What makes a better minibinder for a Roadblock/LAMTOR2 domain

The target is a Roadblock/LAMTOR2 domain-containing protein from Desulfuromonadales, shown here as what may be a single domain of it.

Target sequence: MPFKHLLTPLVESGQGVSCAIIADWDGEAVDWFSLWAEMDDLKIFGAHQGILLSHFRRCLNESRFGPIEEIVIRTESVDWFVFPITTEYYLALCADSDRFSALIRQAARLCVEELRLEFEA

Starting binder, 89 residues: MKELSEDIIKLLLGEDDYEELKKAVKDYAEFYNNIDDIDKDDYELRMIIKPNELVIILQKKKDGGDSSVTIKITLPYSSDFEKKYEKLR

This is the structural model for those sequences.
């Protein structure tokens, strides 16, 4: 799992991020780092970001709406922050919305750029 | 900031894509909030246009309006969308 060194700082930053996951738009996990006890739960919840985004990408025609740059999903328990990497992959962070700062958002974007280079090489 | 009526949402997306979007949001809410089979008659889908953000809300209809999911999508929109949106007002 070759990407944990890029994901670990996002979670260990102390900025309220409890997990980071890379997955494809079919909901298959690629790599992750998490404070969650149950790894199967992380893969399952991460997969649903991809499934949701696939429907949004199909329904929200890019020529009309433009490319999706970031998705923030607020649920009753936690928030998800989704950053497309390529046409095939995305990065998702699980966090408390009260603590998700401009610094961690910037760090996530830098992480995405590095991941994009890896996936497109 | 502008909230879209259901008829306008269907016109922008087409009925098939609108139903697919509703199902995706419903399925997301059911899974992540641990809700068993959301009843469409108890919830409504809201869509709000902002300059660089599309907001989609699945919200309980009863007074007090508890939201089960709020989705904020950052995107630029096209210039053609702005023209079409003004026609649909």
């Amino acid at each position: 799992m070759p990407f944990k060194h890029l994901l670990t700082p996002l979670v260990e930053s102390g900025q309220g991020v409890s997990c980071a996951i890379i997955a494809d738009w079919d909901g298959e996990a690629v790599d992750w780092f998490s404070l969650w006890a149950e790894m199967d739960d992380l893969k399952i919840f991460g997969a649903h970001q991809g499934i949701l985004l696939s429907h949004f990408r199909r329904c929200l025609n890019e020529s009309r709406f433009g490319p999706i740059e970031e998705i923030v999903i607020r649920t009753e328990s936690v928030d998800w922050f989704v950053f497309p990497i390529t046409t095939e992959y995305y990065l998702a962070l699980c966090a408390d919305s009260d603590r998700f700062s401009a610094l961690i958002r910037q760090a996530a974007r830098l992480c995405v750029e590095e991941l994009r280079l890896e996936f497109e090489a | 900031m502008k909230e879209l009526s259901e008829d306008i949402i269907k016109l922008l997306l087409g009925e098939d894509d609108y139903e697919e979007l509703k199902k995706a949001v419903k399925d997301y809410a059911e899974f992540y909030n641990n809700i068993d089979d959301i009843d469409k008659d108890d919830y409504e889908l809201r869509m709000i246009i902002k300059p660089n953000e599309l907001v989609i809300i699945l919200q309980k209809k009863k007074d007090g309006g508890d939201s089960s999911v709020t989705i904020k999508i950052t995107l630029p929109y096209s210039s053609d969308f702005e023209k079409k949106y003004e026609k649909l007002r």

The site comprises a helical face, including target F45, Q49, L52, F56, C59, R64 and F65, and a neighboring strand from E69 to R74. The binder lays its second helix across the former and pairs its third strand with the latter. All structures and shifts in binding below come from computation, with nothing measured. Each trial modifies the incumbent, the best design so far, and is judged against it.

1. The changes are E20→L, Y28→F, L75→M and Y77→R. Binder E20 hydrogen-bonds to target H55 and pairs with R58, Y28 hydrogen-bonds to Q49, L75 touches F65 and I68, and Y77 meets F65. With these applied, predicted binding is reduced. L20 and F28 still pack but make no polar bonds, M75 adds target L60, and R77 loses contact. Any of these losses could contribute.

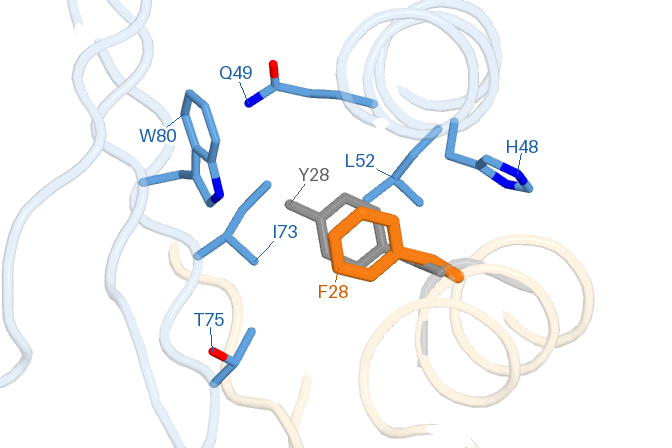
Y28→F near target Q49, L52 and I73, with the old side chain gray, the new one orange and target residues blue. These views use one predicted model apiece and draw its polar contacts as dashes; the text goes by what most predictions agree on, which may be fewer bonds.

2. The change is V69→I, in a binder loop that only grazes target I73 and R74. Relative to the incumbent, it strengthens the modelled association. I69 now rests against target I73, probably because the extra carbon closes a small hydrophobic gap. This design becomes the incumbent.

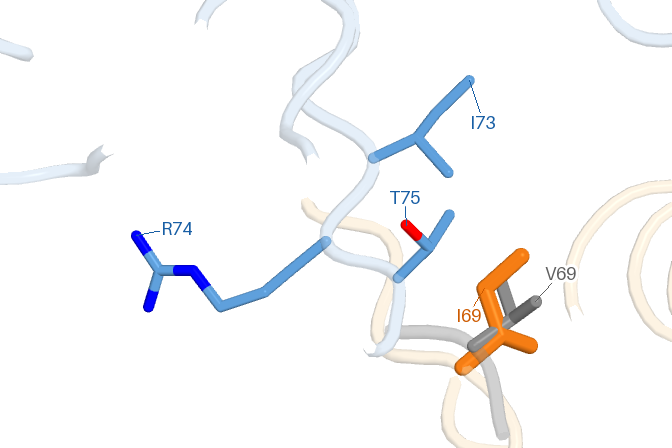
V69→I beside target I73, R74 and T75.

3. The changes are L12→I, E20→M, L21→H and Y32→N. Binder L12 touches target R64 and F65, E20 meets H55 and R58, L21 lies on F56 and C59, and Y32 covers F45, T75 and W80. The variant is predicted to be a much weaker binder. It cannot be placed reliably on the target. Polar side chains at hydrophobic contacts 21 and 32 are plausible causes, though neither is isolated.

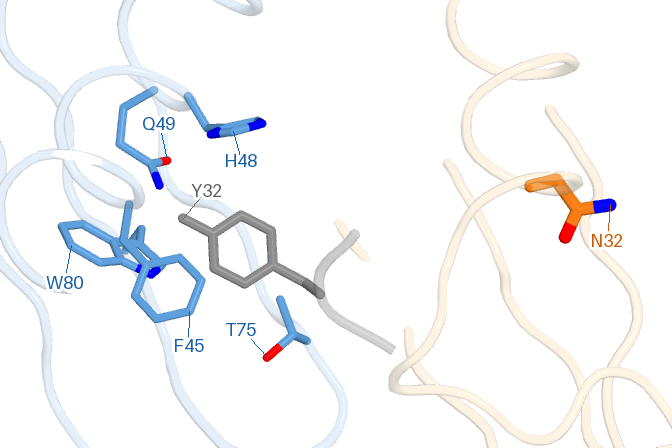
Y32→N overlaid on the earlier pose, near target F45, T75 and W80.

4. The changes are F31→Y and I71→R. Binder F31 contacts target I44, F45 and H48, while binder I71 contacts target F56 and I73. Together they appear to disfavor predicted binding strongly. No dependable complex emerges. Arginine is the likelier culprit, since it brings charge into a hydrophobic cluster.

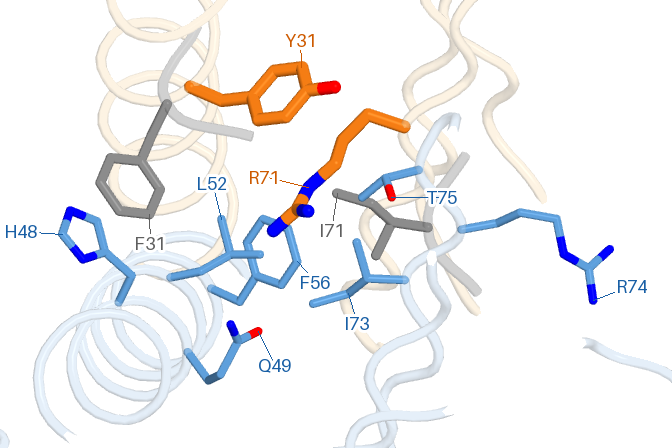
F31→Y and I71→R overlaid on the earlier pose, near target H48, F56 and I73.

5. The changes are D17→N, E20→L, Y28→F and F31→Y, all in the second helix. The old residues touch target C59, H55 and R58, Q49, and F45, respectively. The computed effect on binding is negative. N17 gains a hydrogen bond to target E62 and Y31 keeps the phenylalanine's contacts, but the polar bonds from positions 20 and 28 vanish. That loss, shared with trial 1, may explain the decline.

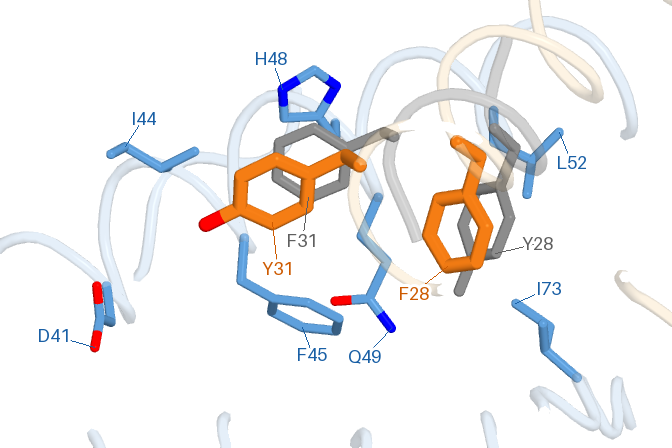
Y28→F and F31→Y near target F45, H48, Q49 and L52.

6. The changes are L12→I, Y28→D, I71→L and I73→R. Binder L12 meets target R64 and F65, Y28 spans Q49, L52 and I73, and both isoleucines press on F56. With these applied, binding is expected to fall sharply. The binder's position becomes uncertain. Charges at 28 and 73 would be costly to bury, which probably matters more than the two conservative swaps.

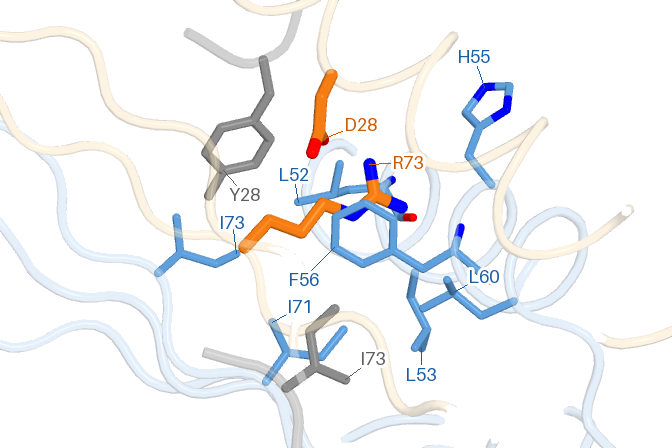
I73→R and Y28→D overlaid on the earlier pose, near target L52, F56 and L60.

7. The changes are E20→M and I73→V. Binder E20 bonds to target H55 and R58, and binder I73 sits among target F56, I68 and I71. Relative to the incumbent, the pair weakens the predicted association. M20 offers only packing. V73 keeps its neighbors and adds target L60, but binder Y77 parts from F65. Lost polar bonds or a slight resettling of the strand could be responsible.

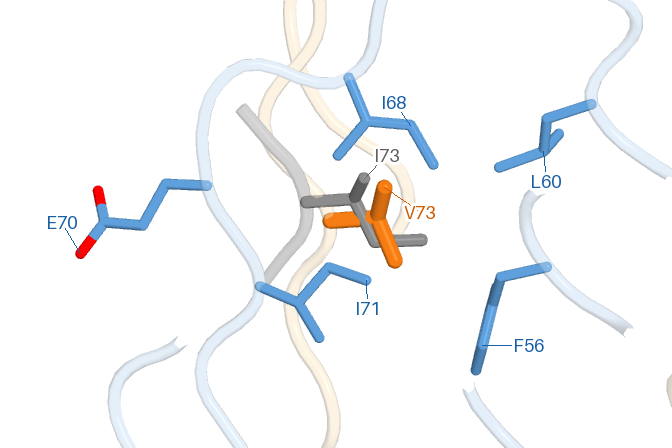
I73→V among target F56, L60, I68 and I71.

8. The change is L21→A, where the binder's second helix lies on target F56 and C59. The variant is a far weaker binder in the model. Alanine reaches only F56, and binder L13 and Y77 lose interactions with target F65. Leucine apparently fills a space on which the surrounding packing depends.

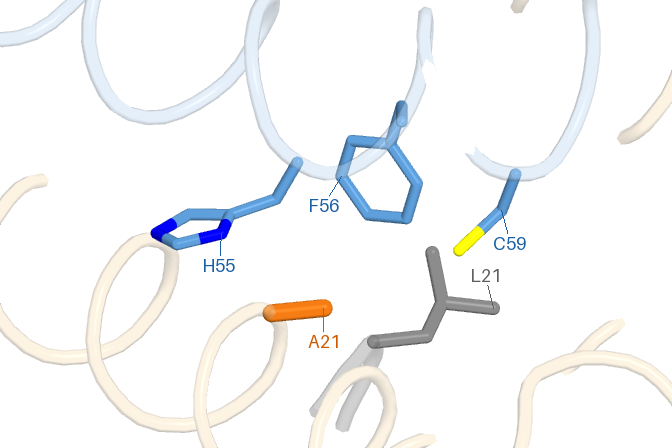
L21→A facing target H55, F56 and C59.

9. The change is T74→K. Binder T74 pairs its backbone with target E69 and E70 and packs against both. Taken on its own, it appears to disfavor computed binding. K74 keeps the backbone bonds but loses packing on E69 and forms no salt bridge, while binder Y77 leaves F65. Threonine's preference for strands may be worth more than a nearby opposite charge.

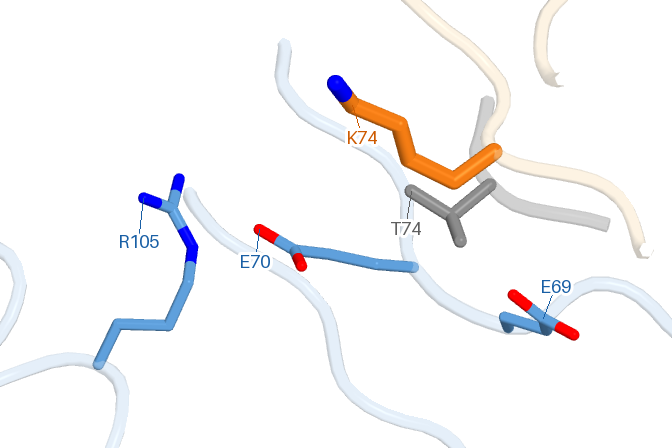
T74→K near target E69, E70 and R105.

10. The changes are I8→E, I49→V, S68→E and D80→E, at binder positions with no consistent target contact. Their predicted effect on binding is positive. E68 merely brushes target R74 and T75. Elsewhere, binder L13 and D17 gain a backbone hydrogen bond and a salt bridge to target R64. The benefit may be indirect and cannot be assigned to one change. All four are carried forward.

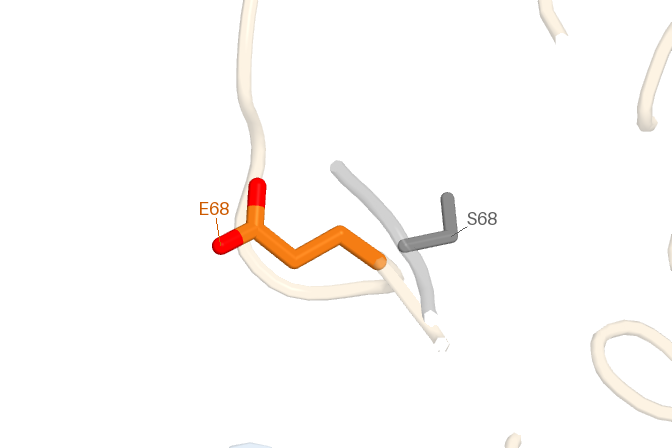
S68→E, with no target residue close enough to draw.

11. The changes are L21→K, Y28→F, K72→E and T74→I. Binder L21 touches target F56, C59 and L60, Y28 bonds to Q49 amid hydrophobic neighbors, and K72 and T74 pair with the target strand. With these applied, modelled binding is greatly reduced. The binder shifts, K21 loses contact and F28 moves to target F56 and C59. Strand pairing survives and E72 gains a salt bridge to target R74, but this apparently cannot offset a displaced helix.

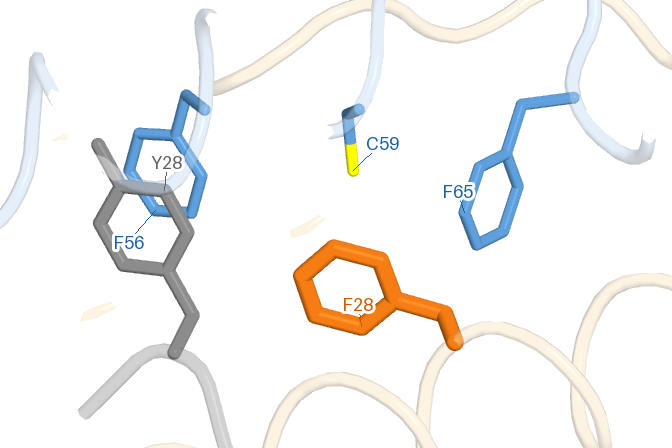
Y28→F near target F56, C59 and F65, with the old binder overlaid on the new pose.

12. The changes are Y32→V and S67→T. Binder Y32 touches target F45 and hydrogen-bonds to T75, while S67 has no lasting contact. Relative to the incumbent, they strengthen the predicted association. V32 touches only F45, and T67 stays clear of the target. The contacts do not explain the gain, though a compact residue at 32 may let the helix seat better. Both changes enter the incumbent.

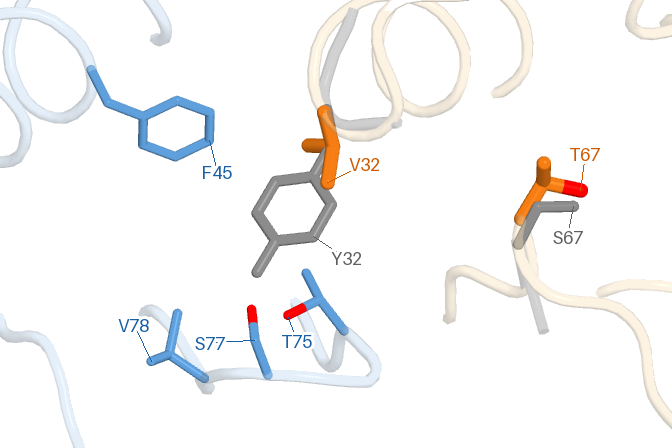
Y32→V and S67→T, with target F45, T75, S77 and V78.

13. The changes are L13→S, E20→D, F31→R and E68→K. Binder L13 engages target R64 and F65, F31 covers F45, H48 and L52, and E20 and E68 make only glancing contacts. The variant is expected to be a much weaker binder. D20 and K68 form salt bridges to target R58 and E76, but S13 detaches and R31 gives up F45 and L52. Exposed ion pairs seem a poor trade for hydrophobic packing.

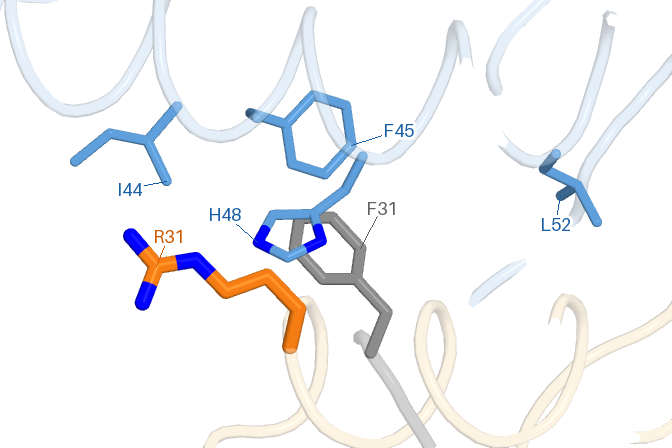
F31→R near target I44, F45, H48 and L52.

14. The changes are L75→I and E80→W. Binder L75 rests on target I68, and E80 skims S63 and R64. Together they appear to disfavor binding strongly in the prediction. I75 adds target F65 and G66, and W80 packs against S63 and R64, yet binder L13 loses its bond to R64 and A24 leaves F56. The new contacts may push the helices out of place.

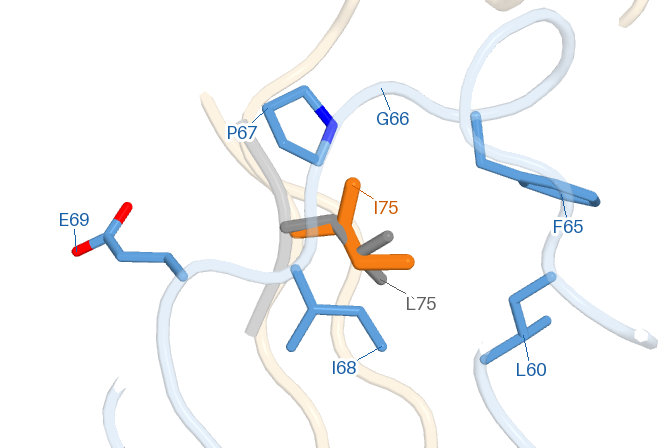
L75→I near target F65, G66 and I68.

15. The changes are D17→A and V32→M. Binder D17 touches target C59 and forms a salt bridge with R64, while V32 touches F45. The computed effect is strongly negative. A17 loses the bridge and scarcely reaches C59, while M32 extends to target T75 and W80. Both the missing charge and the added bulk may contribute.

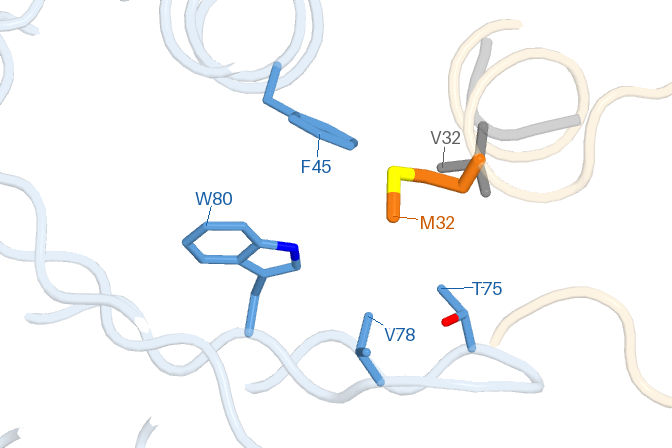
V32→M near target F45, T75 and W80.

16. The change is Y28→M. Binder Y28 lies against target F45, L52, L53 and I73 and hydrogen-bonds to Q49. With methionine in place, predicted binding drops steeply. M28 holds no stable contact, and binder L13, D17 and L21 also lose interactions. The rigid ring and its hydroxyl likely anchor the helix in a way a flexible chain cannot.

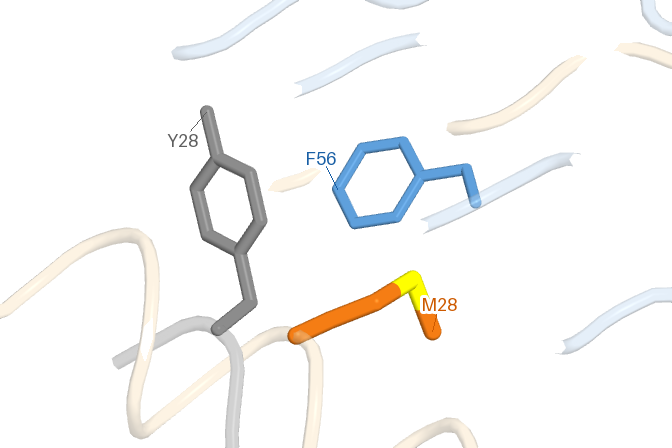
Y28→M near target F56, with the old binder overlaid on the new pose.

17. The change is V32→F, at the binder residue touching target F45. Relative to the incumbent, it weakens the modelled association. F32 also reaches target T75 and W80, much as tyrosine and methionine did. This isolated change suggests that extra bulk here hinders the fit despite the added contact.

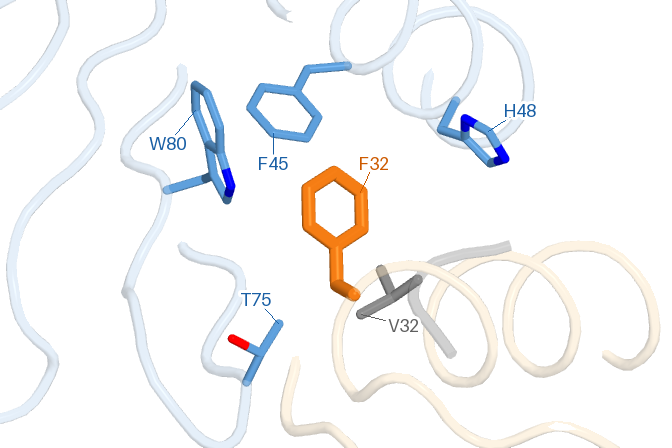
V32→F near target F45, H48, T75 and W80.

The best design comes from trial 12 and is predicted to bind far better than the start, with a confidently modelled interface. It carries I8→E, Y32→V, I49→V, S67→T, S68→E, V69→I and D80→E.

Final sequence: MKELSEDEIKLLLGEDDYEELKKAVKDYAEFVNNIDDIDKDDYELRMIVKPNELVIILQKKKDGGDTEITIKITLPYSSEFEKKYEKLR

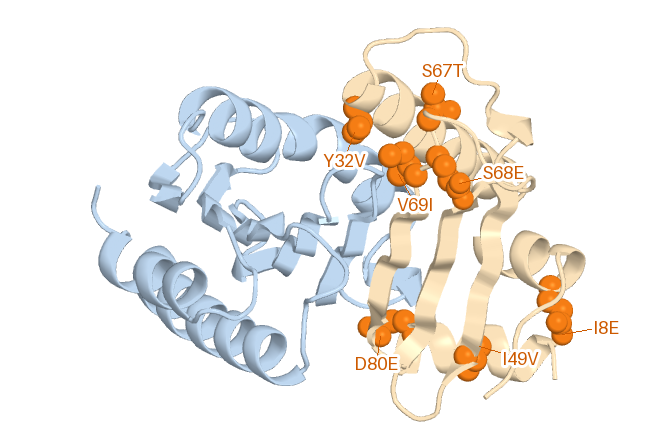
The final complex, with the target pale blue, the binder pale orange and the changed side chains as orange spheres.

The predictions favor a hydrophobic core over target L52, F56 and L60. The clearest requirements on the binder are leucine's bulk at 21, tyrosine at 28 with its bond to target Q49, and isoleucine over valine at 69. At 32, compact valine is preferred to a larger side chain.

Evidence from combined changes also supports keeping binder F31, I71 and I73 hydrophobic, L13 against target F65, and an acid at 17 facing target R64. Binder residues 70, 72 and 74 pair their backbones with the target strand, and threonine suits 74 better than lysine. Avoid charges in the core, shrinking its anchors, and adding rim contacts or salt bridges at the expense of central packing.